Target, a GNAT family protein from Ruminococcus: MGKIYFSKREYGTYEIGYTFNRNYQGNGYACESVGAFIRYAFDKIGARRIMAEIDVRNERSFKLCERLGMRREAEFKQVYPSKERGYNDFYIYAILKEEYSK

Starting binder, an 86-residue minibinder: SEEEEMAELIKEFLKGMLKALARREGVKDVSVDVEAGPDGKNYDVKFNFEFPNGKKASLKTPINVNSDALDELLEKLPELIKKYKQ

Co-folded model of the target and the binder:
């Protein structure tokens, strides 16, 4: 099961959360939807920055970010509890308006 | 306003997803309308489907942008589409 959420952060930053689980196969849904979000945020809303937090174990999700032109900006260690016990690491991916417009 | 901006972002996200779903499932046309609710945290989402047999269907749901409601809705869409596709 995947989660989808949206948030406006400060200073023109928009966050999208779209987490694939194993039961969702890559069929273009996420690429089309996240791509549309990014394009609209930059082209129509004037967003300065778009970010996503991705569990490091969720390869499909962070590879999607890379395919959409986002850069890995950070890795945070042991931030969230895991269902399997212990704590999970996550990446921060982001893209700036000037990177999008290139 | 911020609520209107977020509603448009949600709308564009959902349109992208529905476009991919429609191509896969053979739906003739899909559209989505999103309006901000009075509290700025809930959004009213309406999906509209048109099928090749001329039938039309609509599904409305309130969505909190930080909840599982959208995820649950998206899990039910294939079942809804199958019901009206015949």
């Amino acid at each position: 099961m995947g989660k989808i959420y949206f948030s406006k952060r400060e200073y023109g930053t928009y966050e999208i959360g779209y987490t694939f689980n194993r039961n969702y196969q890559g069929n273009g849904y996420a690429c089309e939807s996240v791509g549309a979000f990014i394009r609209y945020a930059f082209d129509k809303i004037g967003a300065r920055r778009i970010m996503a937090e991705i569990d490091v174990r969720n390869e499909r999700s962070f590879k999607l970010c890379e395919r959409l032109g986002m850069r890995r900006e950070a890795e945070f260690k042991q931030v969230y509890p895991s269902k399997e016990r212990g704590y999970n690491d996550f990446y921060i991916y982001a893209i700036l308006k000037e990177e999008y417009s290139k | 306003s911020e609520e209107e901006e977020m509603a448009e972002l949600i709308k564009e996200f959902l349109k992208g997803m529905l476009k991919a779903l429609a191509r896969r499932e053979g739906v003739k046309d899909v559209s989505v309308d999103v309006e901000a609710g009075p509290d700025g945290k809930n959004y009213d989402v309406k999906f509209n489907f048109e099928f090749p047999n001329g039938k039309k269907a609509s599904l409305k749901t309130p969505i909190n942008v930080n909840s599982d409601a959208l995820d649950e809705l998206l899990e039910k869409l294939p079942e809804l589409i199958k019901k009206y596709k015949q």

The site combined a strand surface of the target (Ile4, Phe6, Lys8, Tyr14, Ile16) with a helical face running from Tyr29 to Ile45. The binder's first helix lay along both, and its second helix reached the target's N-terminal residues. All structures and outcomes here are a model's predictions, plausible but never measured.

With E8L and R24M, the first design was predicted to hold its affinity about steady. Binder Leu8 rested on target Tyr40 as Glu8 had. Met24 lost the contact with target Asn27 and the hydrogen bond to Tyr29 that Arg24 had made, while the backbone of binder Phe13 gained a hydrogen bond to target Ser33. Arginine seemed dispensable here, and the starting binder remained the parent sequence.

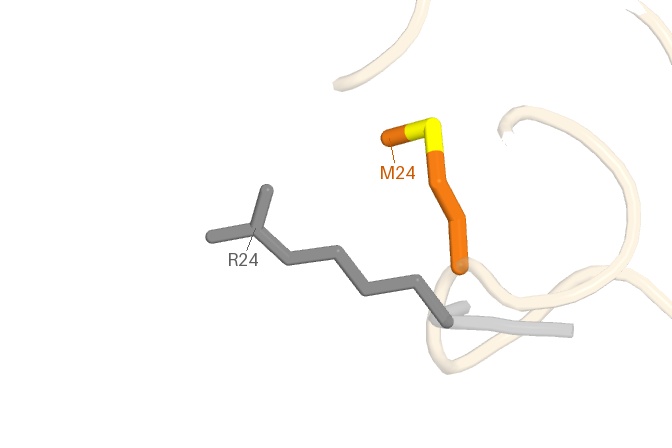
R24M, with the old side chain gray and the new one orange; target residues, blue in the close-ups, are too distant to appear here. Throughout, dashed lines are the polar contacts of just the one model drawn; a bond that most other predictions lack is treated as absent in the text.

The model suggested that L9A with L21I hindered recognition of the target. Binder Leu9 had sat among target Tyr14, Phe37, Tyr40, Ala41 and Ile45, and Leu21 against Tyr29. The design could not be placed reliably, so its new contacts were unknown. Alanine probably left Leu9's hydrophobic pocket underfilled, although the branched Ile21 may also have mattered. Neither mutation was kept.

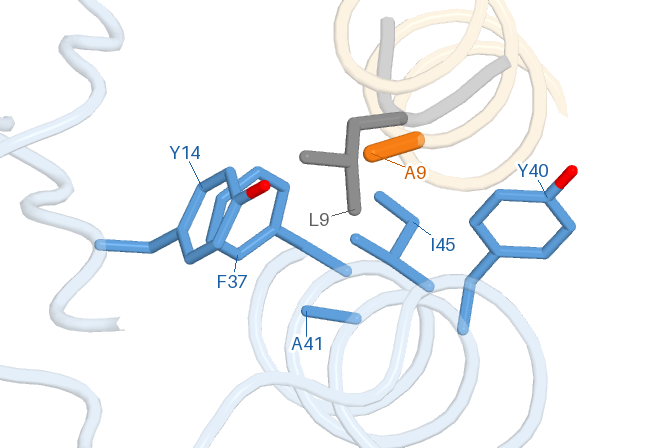
L9A beside target Tyr14, Phe37, Tyr40, Ala41 and Ile45.

The design carrying F13H and N66G was predicted to bind far less strongly than the parent sequence, and its position on the target was uncertain. Binder Phe13 had nestled against target Ile4, Phe6, Ile16, Ser33 and Val34, whereas loop residue Asn66 only grazed Tyr5 and Phe6. A polar histidine in that largely nonpolar hollow was the likelier cause, though glycine could have loosened the loop. Both were discarded.

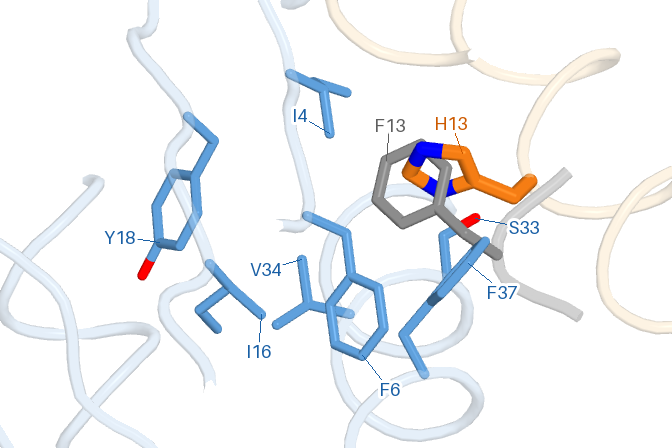
F13H among target Ile4, Phe6, Ile16, Ser33, Val34 and Phe37.

With L9Q and E12I, the modelled interaction was severely undermined, leaving no dependable arrangement to inspect. Glutamine would bring an amide into the hydrophobic pocket of binder Leu9, where shedding water is costly. Isoleucine replaced Glu12, which had leaned on target Tyr40, and its share of the loss could not be separated. The parent sequence stood.

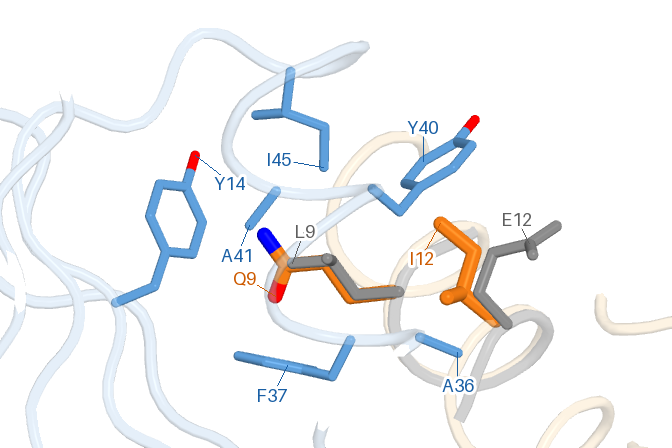
L9Q and E12I laid onto the earlier pose, near target Tyr14, Ala36, Phe37, Tyr40 and Ile45.

When the binder carried E3K and L18A, its predicted affinity rose greatly. Neither first-helix position touched the target consistently, before or after. The gains lay elsewhere: binder Glu5 settled against target Tyr14, Glu12 reached Ala36, and the Phe13 backbone hydrogen-bonded to Ser33. The mutations may have altered how the helix sat, but the contacts did not explain the gain or single out either one. This design became the parent sequence.

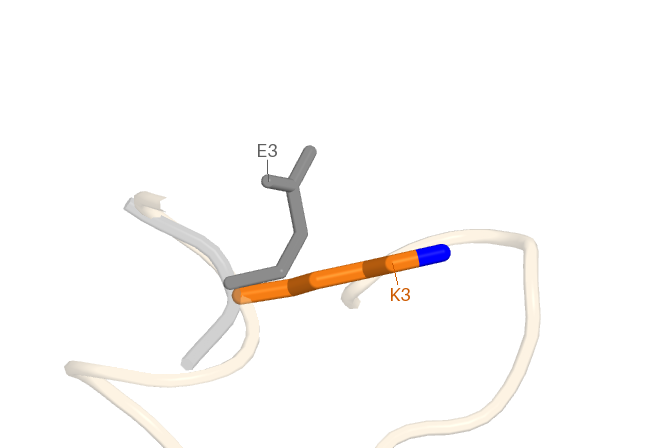
E3K, with no target residue near enough to be drawn.

According to the model, D68Y with E75D impaired recognition. Binder Asp68 had formed a salt bridge with target Lys3; Tyr68 lay against Lys3 and Ile4 but could not pair charges. Asp75 lost Glu75's faint touch on target Tyr24. Although binder Arg24 regained its hydrogen bond to Tyr29, Asn66 left target Tyr5 and Ser67 lost its backbone hydrogen bond with Ile4. The disturbed loop plausibly outweighed the added packing, and the pair was dropped.

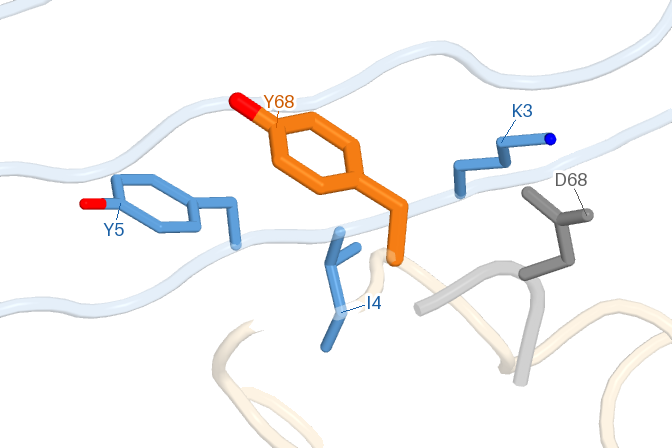
D68Y beside target Lys3, Ile4 and Tyr5.

The M6R and F13D design was expected to bind much more weakly than the parent sequence, and no trustworthy complex emerged. Binder Met6 had covered target Phe6, Ser7 and Lys8, so arginine would put a positive charge near a lysine. Aspartate would replace the Phe13 ring with a small charged group in nonpolar surroundings. Either could account for the loss, and neither was retained.

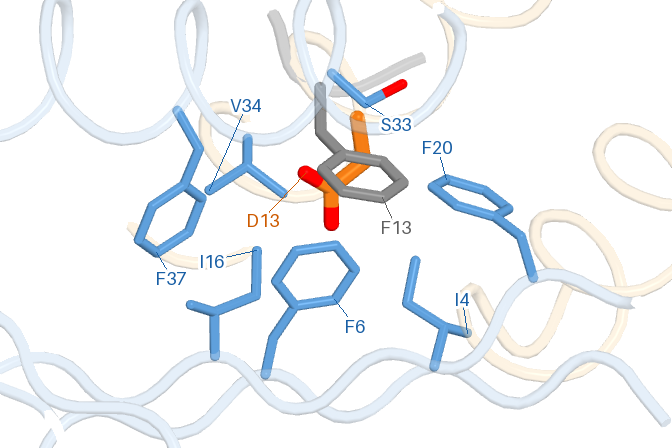
F13D laid onto the earlier pose, among target Ile4, Phe6, Ile16, Ser33 and Val34.

With E8R and F13Y, the computed interaction was badly weakened, and the binder's placement was unresolved. Position 8, beside target Tyr40, had accepted leucine earlier, though arginine reversed its charge. Tyrosine kept the ring of binder Phe13 but added a hydroxyl, which may have found neither room nor a partner. Together with histidine and aspartate, this suggested a hollow intolerant of polar groups, although none was tested alone. The parent sequence was unchanged.

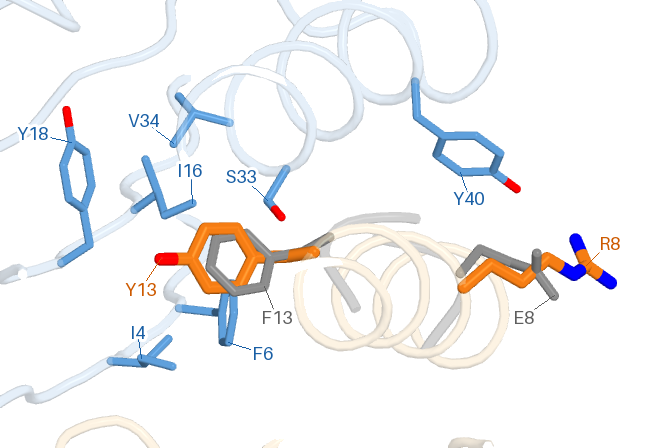
F13Y and E8R with target Ile4, Phe6, Ile16, Ser33, Val34 and Tyr40.

Given E12D and G16N, the binder's predicted affinity fell steeply, with no clear docking position. Binder Glu12 had lain across target Ala36 and Tyr40, which the shorter aspartate might not reach. Gly16 had only brushed Glu32 and Ser33, but a glycine facing another helix can allow a close approach that a side chain would obstruct. Both mutations were set aside.

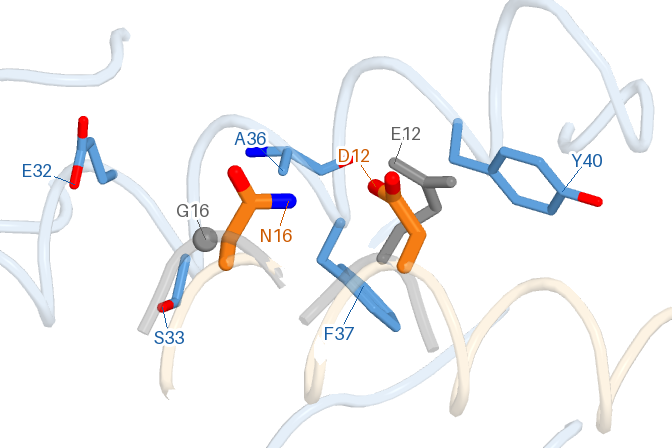
G16N and E12D facing target Glu32, Ser33, Ala36, Phe37 and Tyr40.

The model indicated that L9N with L74F greatly hindered recognition, and it could not position the design with confidence. Like alanine and glutamine, asparagine would offer less nonpolar surface to the pocket around binder position 9. Leu74, in the second helix, had rested on target Phe20 and Tyr24 and hydrogen-bonded to Tyr24 through its backbone; phenylalanine may have fitted differently there. Neither was carried forward.

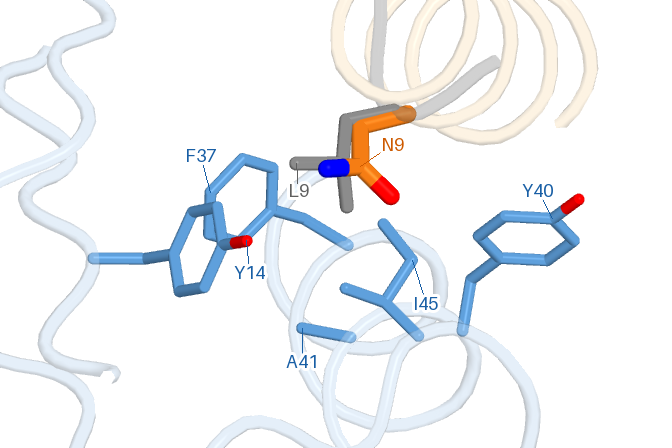
L9N laid onto the earlier pose, among target Tyr14, Phe37, Tyr40, Ala41 and Ile45.

The design with E2H and L74Q was computed to bind less strongly than the parent sequence. Binder His2 lay against target Lys8 as Glu2 had, though without the negative charge. Gln74 kept both the packing and the backbone hydrogen bond with target Tyr24 but lost Phe20. Leucine's shape and nonpolar character probably suited that aromatic patch better, and the pair was not adopted.

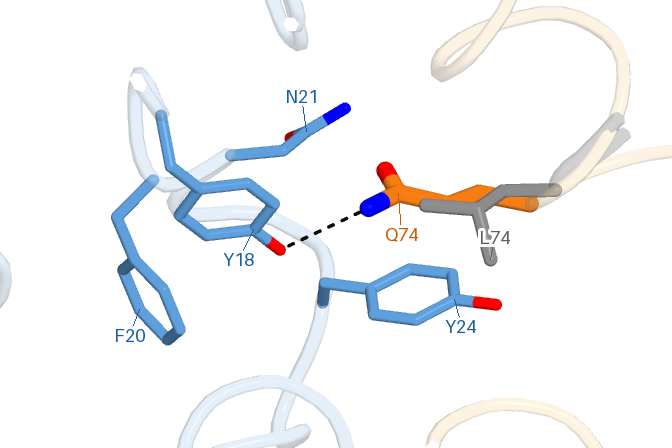
L74Q near target Tyr18, Phe20, Asn21 and Tyr24.

With E5M and R24N, the predicted interaction was undermined. Binder Met5 still touched target Ile45 but gave up Glu5's salt bridge with Lys8 and its hydrogen bond and packing with Tyr14. Asn24 hydrogen-bonded to Tyr29 and the Asn27 backbone and lay against Tyr29. Elsewhere, binder Glu12 left Ala36, and Val65 and Ser67 lost their backbone hydrogen bonds with target Phe6 and Ile4. Since position 24 had tolerated methionine, losing the Glu5 carboxylate was the likelier cause. Both mutations were abandoned.

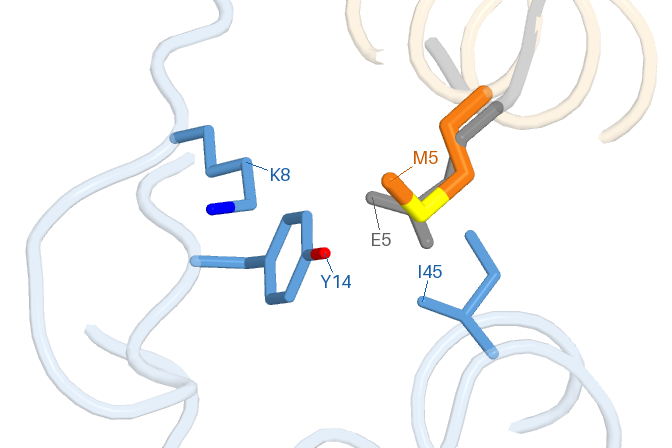
E5M beside target Lys8, Tyr14 and Ile45.

When M17N and S67F were introduced, predicted affinity dropped sharply, and the complex was too uncertain to read. Both binder residues had bonded through their backbones, Met17 to target Ser33 and Ser67 to Ile4, so those contacts did not directly explain the result. Asparagine may have destabilized the helix, or phenylalanine may have crowded the loop off the target strand. The parent sequence stayed.

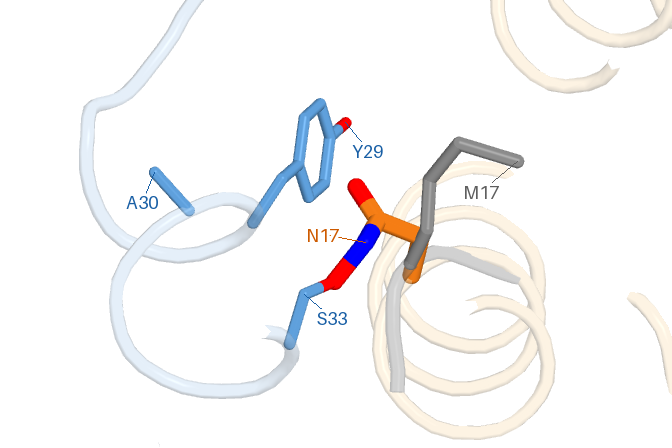
M17N near target Tyr29, Ala30 and Ser33.

The model suggested that A20G with N66A strongly hampered recognition. Binder Ala20 had fitted its methyl against target Tyr29 and Glu32, whereas Gly20 made only a backbone hydrogen bond to Glu32. Ala66 lost Asn66's contact with Tyr5, and neighboring Ser67 lost its backbone bond with Ile4. Small losses on both the helix and the loop probably added up, and neither mutation was kept.

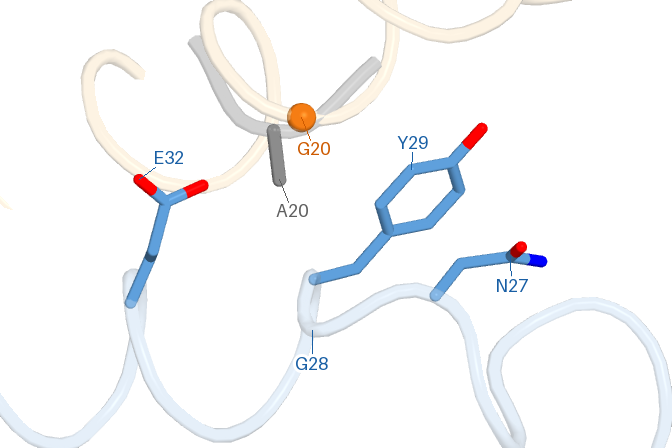
A20G facing target Asn27, Gly28, Tyr29 and Glu32.

The design bearing G16I and L70A was predicted to bind far more weakly than the parent sequence, without a settled placement. Isoleucine, like asparagine before it, added bulk where binder Gly16 approached target Glu32 and Ser33. Alanine removed most of Leu70, which had bridged target Ile4 and Phe20. Crowding at one position and a gap at the other were both plausible, and the pair was discarded.

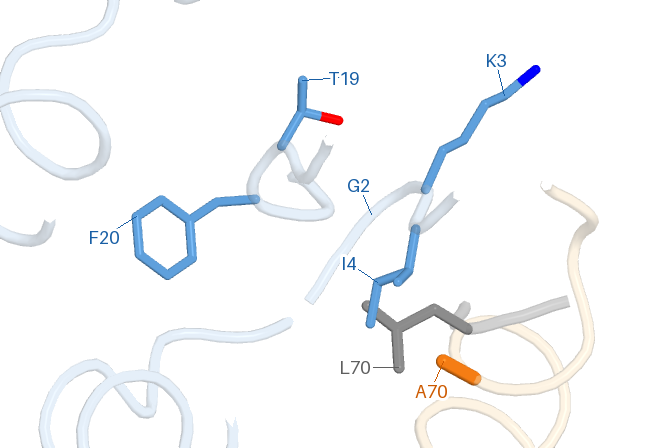
L70A near target Gly2, Lys3, Ile4, Thr19 and Phe20.

With N64H and P78L, the modelled interaction was greatly reinforced. Binder position 64, in a strand, had no lasting target contact either way, and Leu78 only skimmed target Tyr24, as Pro78 had. Nearby, binder Ser67 gained packing on target Ile4, Asp68 reached Met1, and Leu70 formed a backbone hydrogen bond with Gly2. The backbone bonds from Phe13 and Met17 to Ser33 were lost, as was Asp71's packing on Gly2. Replacing proline may have relaxed the second helix and reseated the preceding loop, but neither mutation was isolated. Both were kept.

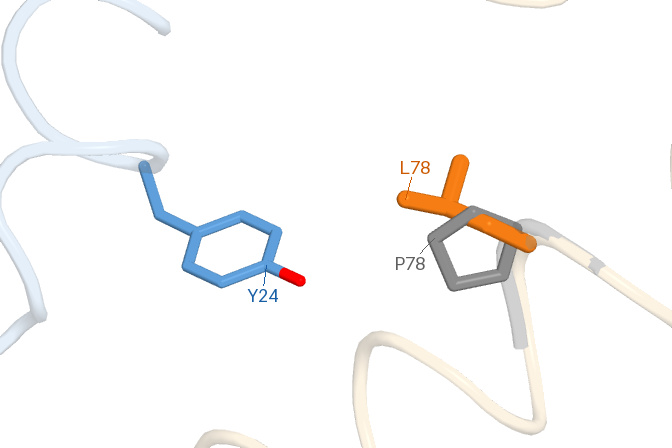
P78L beside target Tyr24.

That design, carrying E3K, L18A, N64H and P78L, was the best overall, with a confidently modelled interface and predicted binding far stronger than at the start.

Final binder: SEKEEMAELIKEFLKGMAKALARREGVKDVSVDVEAGPDGKNYDVKFNFEFPNGKKASLKTPIHVNSDALDELLEKLLELIKKYKQ

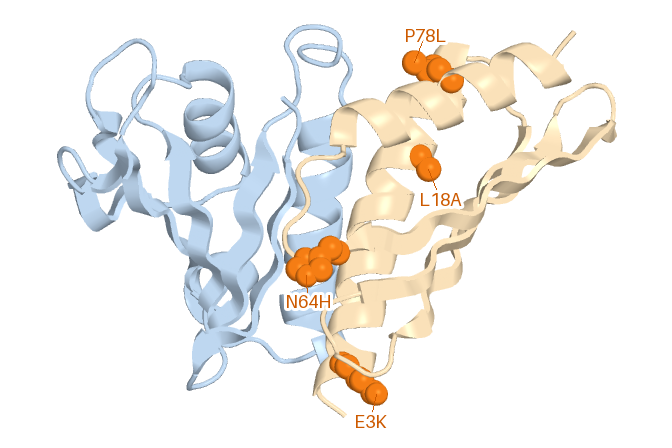
The final complex, with the target pale blue, the binder pale orange and the side chains that differ from the start as orange spheres.

The predictions favored a hydrophobic center on the binder's first helix: leucine at position 9 for the pocket around target Tyr14, Phe37 and Tyr40, and phenylalanine at 13 against Ile4, Phe6 and Ile16, flanked by Met6 and Met17. They favored glycine at 16 and alanine at 20, close to the target helix, and glutamate at 5 for target Lys8 and Tyr14 and at 12 for Ala36 and Tyr40. Binder positions 8 and 24 appeared more forgiving.

Toward the target's N terminus, the predictions favored a binder loop pairing its backbone with target Gly2, Ile4 and Phe6, with Asn66, a small Ser67 and an acidic Asp68 near Lys3, followed by leucines at 70 and 74 against Phe20. They argued against polar or undersized residues at 9 and 13, bulk at 16, and changes that broke the backbone pairing. Because every mutation came with another, these preferences remained inferences. The predicted gains came from positions with little or no target contact, so the model favored preserving the interface residues and varying those that support them.